The target was Protein PHLOEM PROTEIN 2-LIKE A1-like from melon (Cucumis melo), possibly a single domain of it. The site lay mainly along strands near the two ends of its chain.

Target sequence: MAMFKEITWLEAHGKIRQHMLSSTLTYDVLFELLIKPYVTGFIKPTTFALTFPKAAKVVIKENLESRPRSIWFTIKVGEIKVEDKHDCDSDKEYEFSMYNHSEDRKSGLIFKGIHIRPKQPSYGSSS

Starting design, a 94-residue minibinder: EEEEEEEEEEKLLKEMRKLIKKNPSVKKAVARIIDYKDKKKGKKKKRKYEVSLETNDGWSFWFRFGNPPKGKKAKFEFDFEDMFKSFESNLKLQ

Here is the predicted structure of the unmutated complex.
Amino acid sequence: MAMFKEITWLEAHGKIRQHMLSSTLTYDVLFELLIKPYVTGFIKPTTFALTFPKAAKVVIKENLESRPRSIWFTIKVGEIKVEDKHDCDSDKEYEFSMYNHSEDRKSGLIFKGIHIRPKQPSYGSSS
Amino acid sequence: EEEEEEEEEEKLLKEMRKLIKKNPSVKKAVARIIDYKDKKKGKKKKRKYEVSLETNDGWSFWFRFGNPPKGKKAKFEFDFEDMFKSFESNLKLQ
């Protein structure tokens, strides 16, 4: 995990190649974060993005200073389903981004990581 | 000024070397200063630190951080080892 103290420009990115994913599954893409009680500098929205190999992009914005403090939480940026294995093209890449380019001095964000998790079957949660 | 930059860069490089030694899945890790833009008159120092990683399986990570704008050193606390462990466990296919 990464703890950010007294920084301005903030970016965290990851990329994976398509061959790391199963074509029989749909995956949730989640960023896991914690906000400290004395968080500062995140007044402007933080951007989360998922970029697909065909340049399609899902973008969401979150006000991290409005999130609950001192608990781990996730932000789902999108889903990945590998549609075409016939290409056998291992150079296809998915990119995940979290960034906040404001000049505000930032502190109090902990970034645990990016989760790419198999999605449960669509018949809902088991209760 | 230059001494402060060298200290920050050397600290990042040391952390990356430790990470490589501890994680056999990481093939390459690089720490560098990627931008020093001064568009305004006067000596405004703007730089970003970049930490990038590659694994055998084709994972790439990179992080970019800017210093505070008013002459104070940025403070970073990273646990790359923990981050890599969490990330690997989420990607393994069943």

All structures and outcomes here came from computational prediction rather than measurement, and real binding may differ.

At the start, the binder's third strand paired backbone to backbone with the target between T8 and K15, and its fourth strand did so between M1 and K5. Its second helix lay against the target around F111 to H115. Each step was compared with the reference, the best design up to that point, initially the starting design.

The first step replaced F with E at position 63, in the binder's third strand, and predicted affinity fell sharply. F63 had packed against target A12 and F111, whereas the variant had no reliable pose. A charge probably could not be accommodated on this nonpolar patch, and the starting design remained the reference.

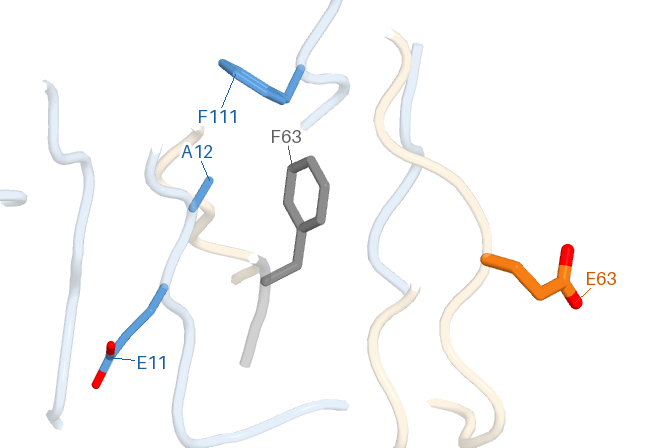
F to E at position 63 near target E11, A12 and F111, with the variant overlaid on the earlier pose (old side chain gray, new orange, target residues blue). Here and below, any dashes link polar atoms that lie close in one sampled model; the text goes by what most predictions agree on, which may be fewer bonds.

Replacing D with H at position 82, in the second helix, left predicted affinity about level, and the reference stood. D82 had only grazed target M1 and H82 made no stable contact, so there was apparently little to lose.

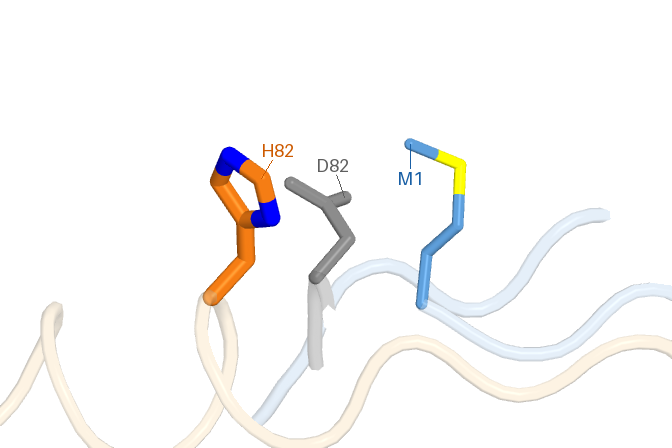
D to H at position 82, beside target M1.

N to Q at position 90, in the same helix, brought neither a predicted gain nor a loss and was not kept. The longer amide still packed against target H115 but lost the hydrogen bond to it, suggesting that this bond was dispensable.

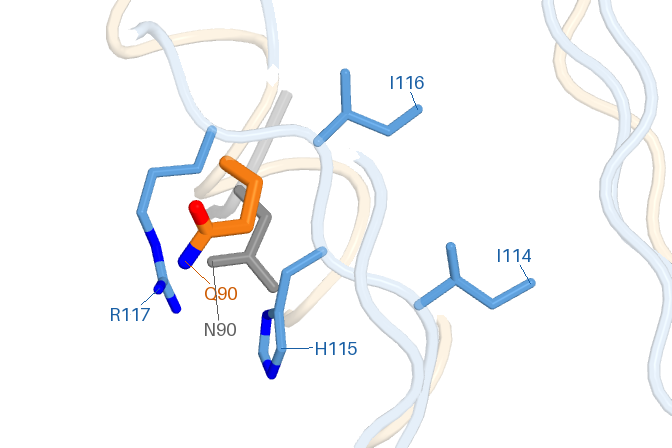
N to Q at position 90, with target I114, H115, I116 and R117.

With F to Y at position 87, also in that helix, the design was equivalent by the score, and the reference stayed. F87 had rested on target I114, while Y87, a similar ring with an added hydroxyl, held no lasting contact.

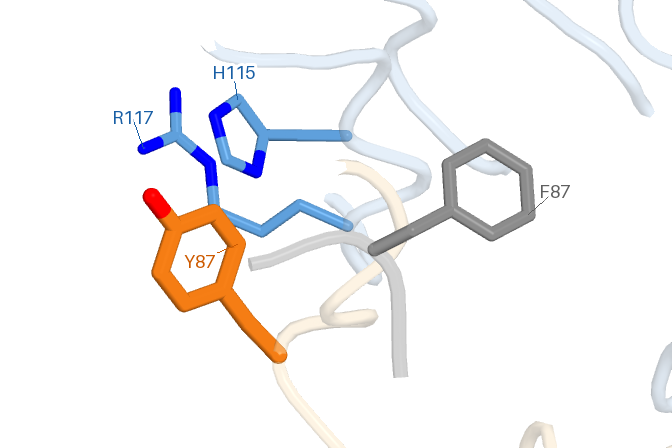
F to Y at position 87 near target H115 and R117, with the old binder overlaid on the new pose.

S to T at position 60, in the third strand, made no appreciable difference to predicted binding and was set aside. Both residues packed on target K15 and bonded to its backbone, an interaction that an extra methyl group need not disturb.

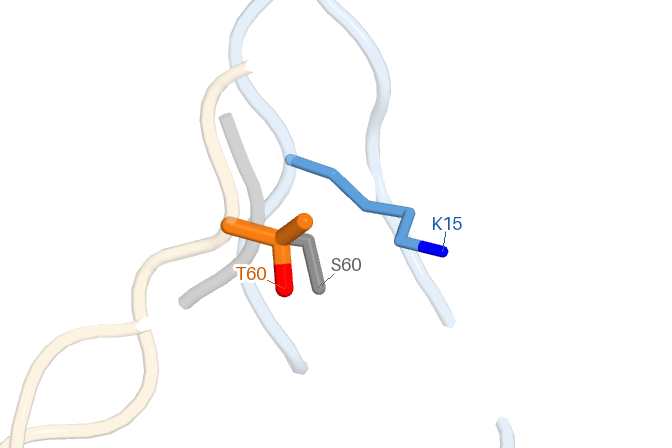
S to T at position 60, beside target K15.

Predicted affinity held steady with S to V at position 86, in the second helix, so the reference was unchanged. S86 had brushed target K112 and H115, whereas the nonpolar V86 packed against L21 and I116. Binder M83 and K85 gained backbone bonds to target I114, but F87 lost its packing and N90 its hydrogen bond, so the changes may have cancelled.

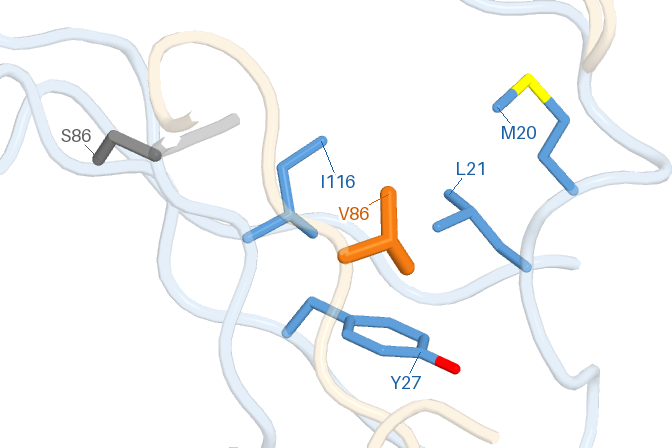
S to V at position 86 near target M20, L21, Y27 and I116, with the old binder overlaid on the new pose.

G to Q at position 58, in the third strand, gave a poorer predicted binder and was dropped. G58 had only skirted target K15 to R17, while Q58 bonded to the backbone of R17 and packed on H19 and M20. However, binder W59 lost its packing on target I116, and S60 its packing on K15. The new side chain may have displaced its neighbours, though the contacts did not settle the cause.

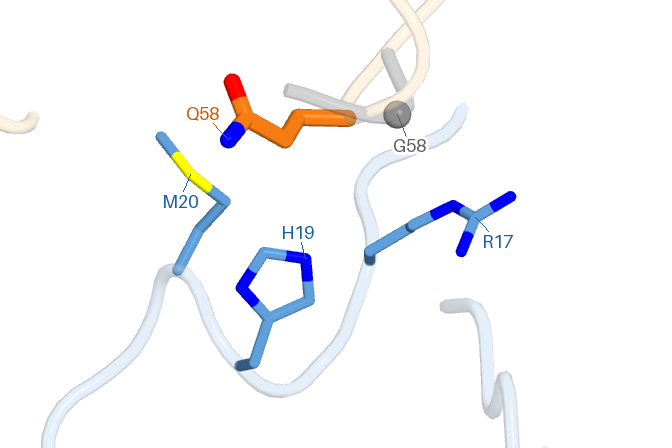
G to Q at position 58, with target R17, H19 and M20.

The next step, E to I at position 9 in the binder's first helix, produced a large predicted gain and became the reference. Neither residue had a stable contact with the target. Elsewhere, binder G58 and K75 gained backbone bonds to target R17 and E6, and binder F63 reached target F4, while W59, S60 and F61 each lost some packing. The effect was presumably indirect: a nonpolar residue in this acidic stretch may have steadied the binder's fold and its strand pairing.

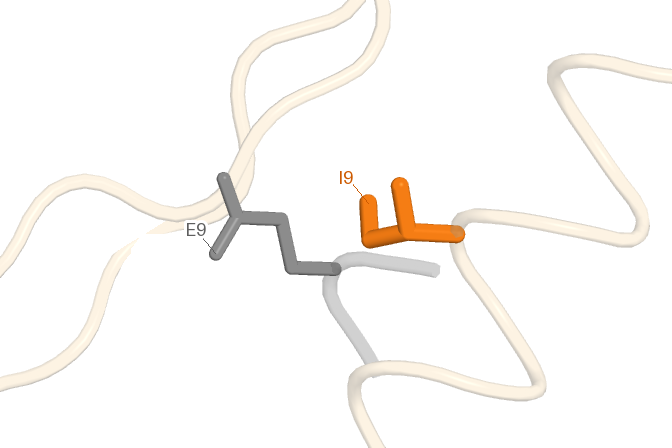
E to I at position 9, with no target residue close enough to be drawn.

D to E at position 57, in the loop before the third strand, was predicted to diminish binding greatly and was rejected. D57 had packed on target M20 and hydrogen-bonded through its backbone to H19; E57 kept only the packing. Binder K75 also lost hold of target E6. With the charge unchanged, the extra length may have suited the loop poorly.

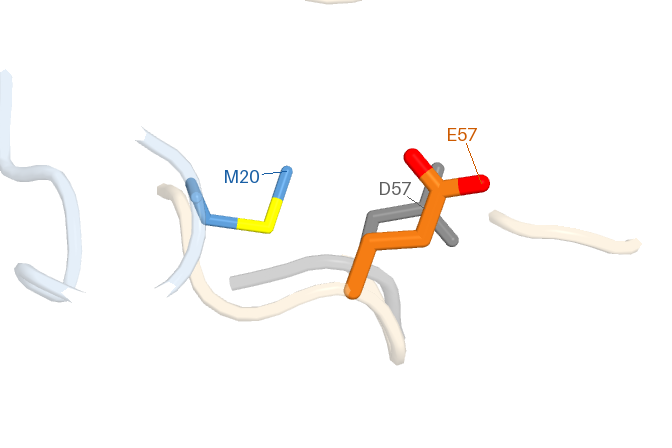
D to E at position 57, beside target M20.

F to L at position 65, in the third strand, gave a comparable predicted binder and was not adopted. L65 kept the packing on target F4 and I7 and added L10, so this pocket seemed to need nonpolar bulk rather than a ring specifically.

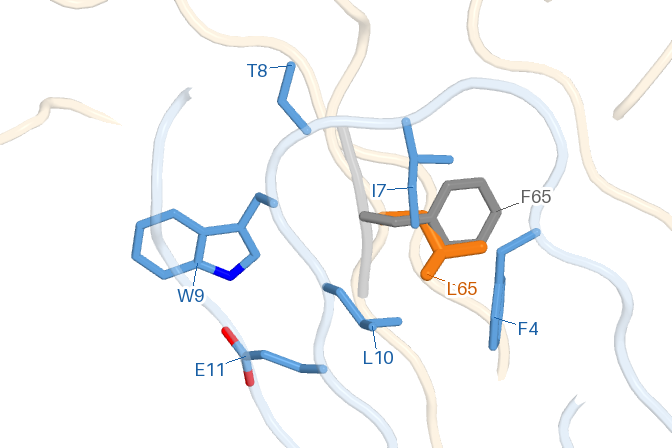
F to L at position 65, with target F4, I7, T8, W9, L10 and E11.

F to V at position 87 caused a large predicted loss, leaving the reference in place. The smaller V87 scarcely reached target I114, on which F87 had packed. Y had lost that contact without penalty in the earlier background, so the contact alone was a poor explanation. Ring size may have mattered, or the β-branched V may have sat badly in the helix.

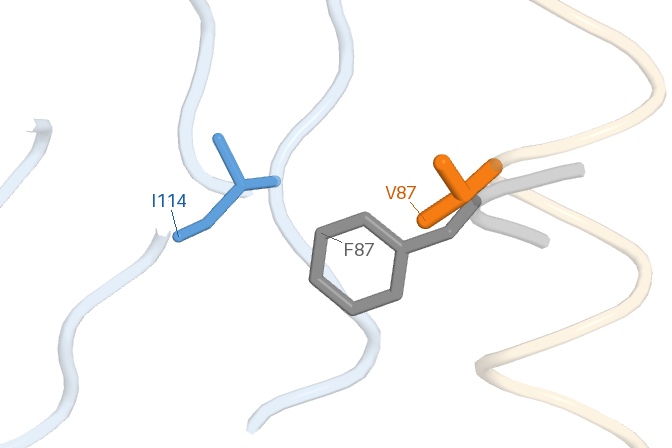
F to V at position 87, beside target I114.

Predicted affinity fell steeply with D to E at position 79, in the fourth strand, and the replacement was discarded. E79 kept the backbone bond to target M1 and added packing there. At the other end of the site, though, binder D57 lost target H19 and M20, and G58 lost its bond to R17, while W59 and S60 gained packing. The longer side chain may have shifted the whole binder.

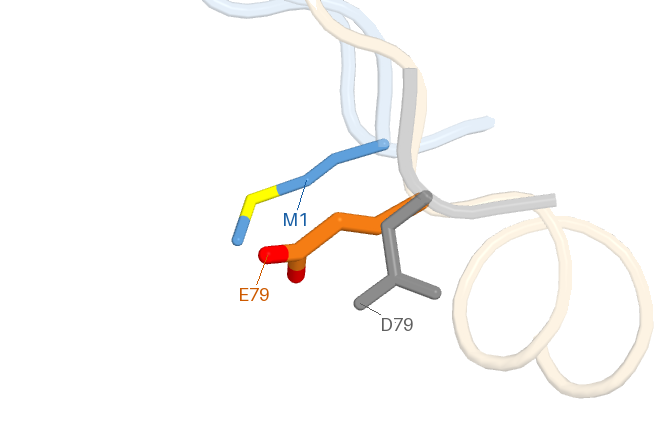
D to E at position 79, beside target M1.

P to D at position 68, in the loop after the third strand, was on a par with the reference by the score and was not retained. P68 had packed on target E6, I7 and R105; D68 gave this up and sat near the like-charged target E103. New bonds from binder G66 to target W9 and from S86 to K112 may have compensated. Binder D57 also lost its contacts here, so their loss alone could hardly explain the results at positions 57 and 79.

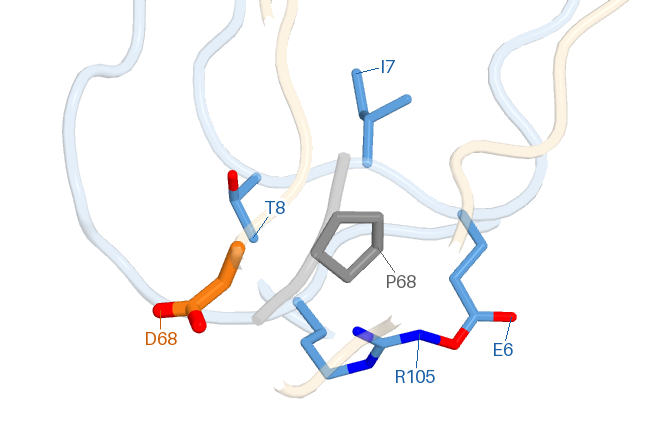
P to D at position 68, with target E6, I7, T8 and R105.

R to K at position 64, in the third strand, was predicted to boost binding, and this design, still carrying I9, became the reference. Both positively charged residues packed on target E11 and bonded to its backbone. Binder F65, P69 and M83 gained packing on target L10, R105 and A2, respectively, while other contacts lapsed, including a salt bridge from binder D82 to target K112. The slimmer K may have let the strand settle better, but the local contacts showed no clear cause.

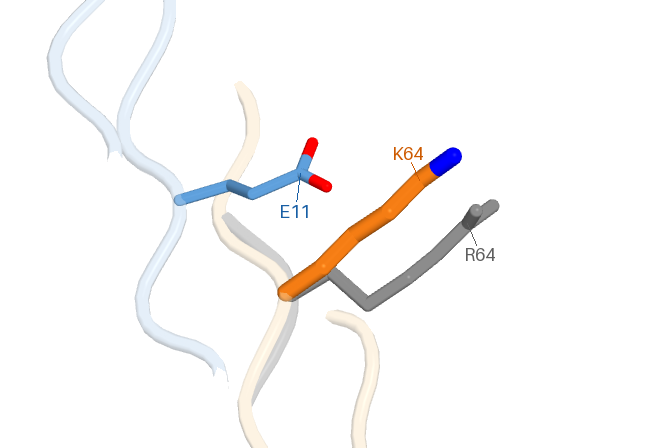
R to K at position 64, beside target E11.

K to G at position 75, in the fourth strand, was inferior by the score and was not carried forward. K75 had packed on target K5 and E6 and bonded to both backbones; G75 kept only the bond to K5. Binder E77 also lost its salt bridge to target K5. The flexible glycine probably loosened this end of the pairing.

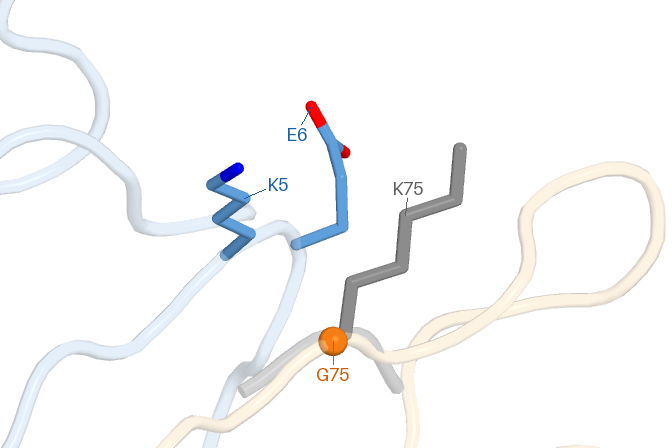
K to G at position 75, with target K5 and E6.

P to E at position 68 left predicted affinity much as it was, and the reference held. E68 gave up the proline's packing on target E6, I7 and R105 and merely grazed T8. As with D, that packing appeared dispensable.

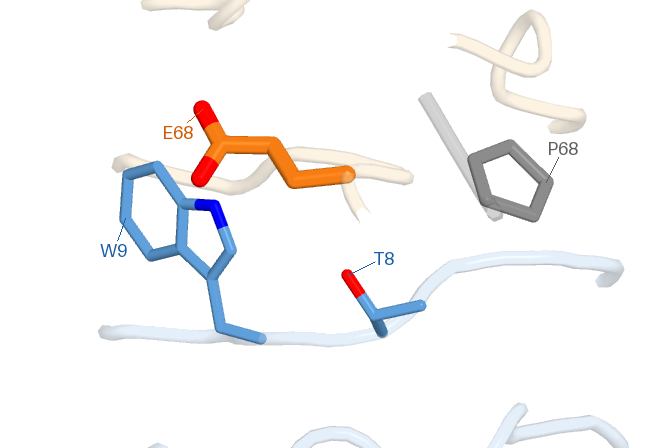
P to E at position 68 near target T8 and W9, with the old binder overlaid on the new pose.

The best design overall carried E to I at position 9 and R to K at position 64. It was a far better predicted binder than the start, with a confidently modelled interface.

Final design: EEEEEEEEIEKLLKEMRKLIKKNPSVKKAVARIIDYKDKKKGKKKKRKYEVSLETNDGWSFWFKFGNPPKGKKAKFEFDFEDMFKSFESNLKLQ

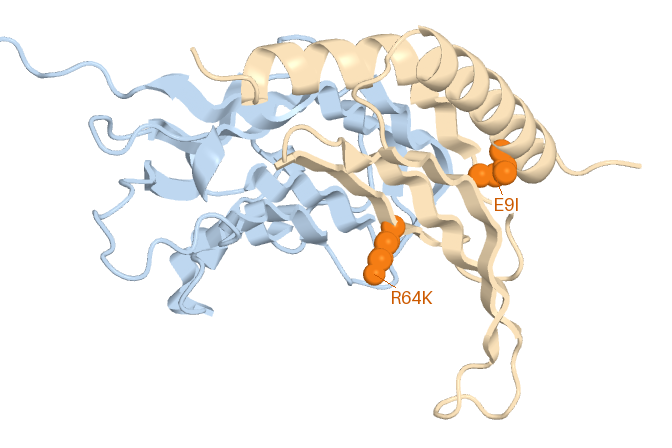
The final complex, with the target pale blue, the binder pale orange and the side chains that differ from the start as orange spheres.

The predictions favored a binder that paired its strands with the target's backbone, using positions 58 to 66 along target T8 to R17 and positions 75 to 79 along M1 to E6. Nonpolar side chains filled in around that pairing: binder F63 on target F4, A12 and F111, and F or L at 65 on F4 and I7. Binder W59, W62, F78 and M83 also contributed packing, but were never varied.

The models further preferred a large ring at binder position 87 near target I114, K over R at 64, K over G at 75, and I over E at 9, away from the interface. Positions 60, 68, 82, 86 and 90 tolerated the replacements tried. The changes to avoid, by these predictions, were an acidic residue at 63, V at 87, Q in place of G58, and lengthening D57 or D79 to E.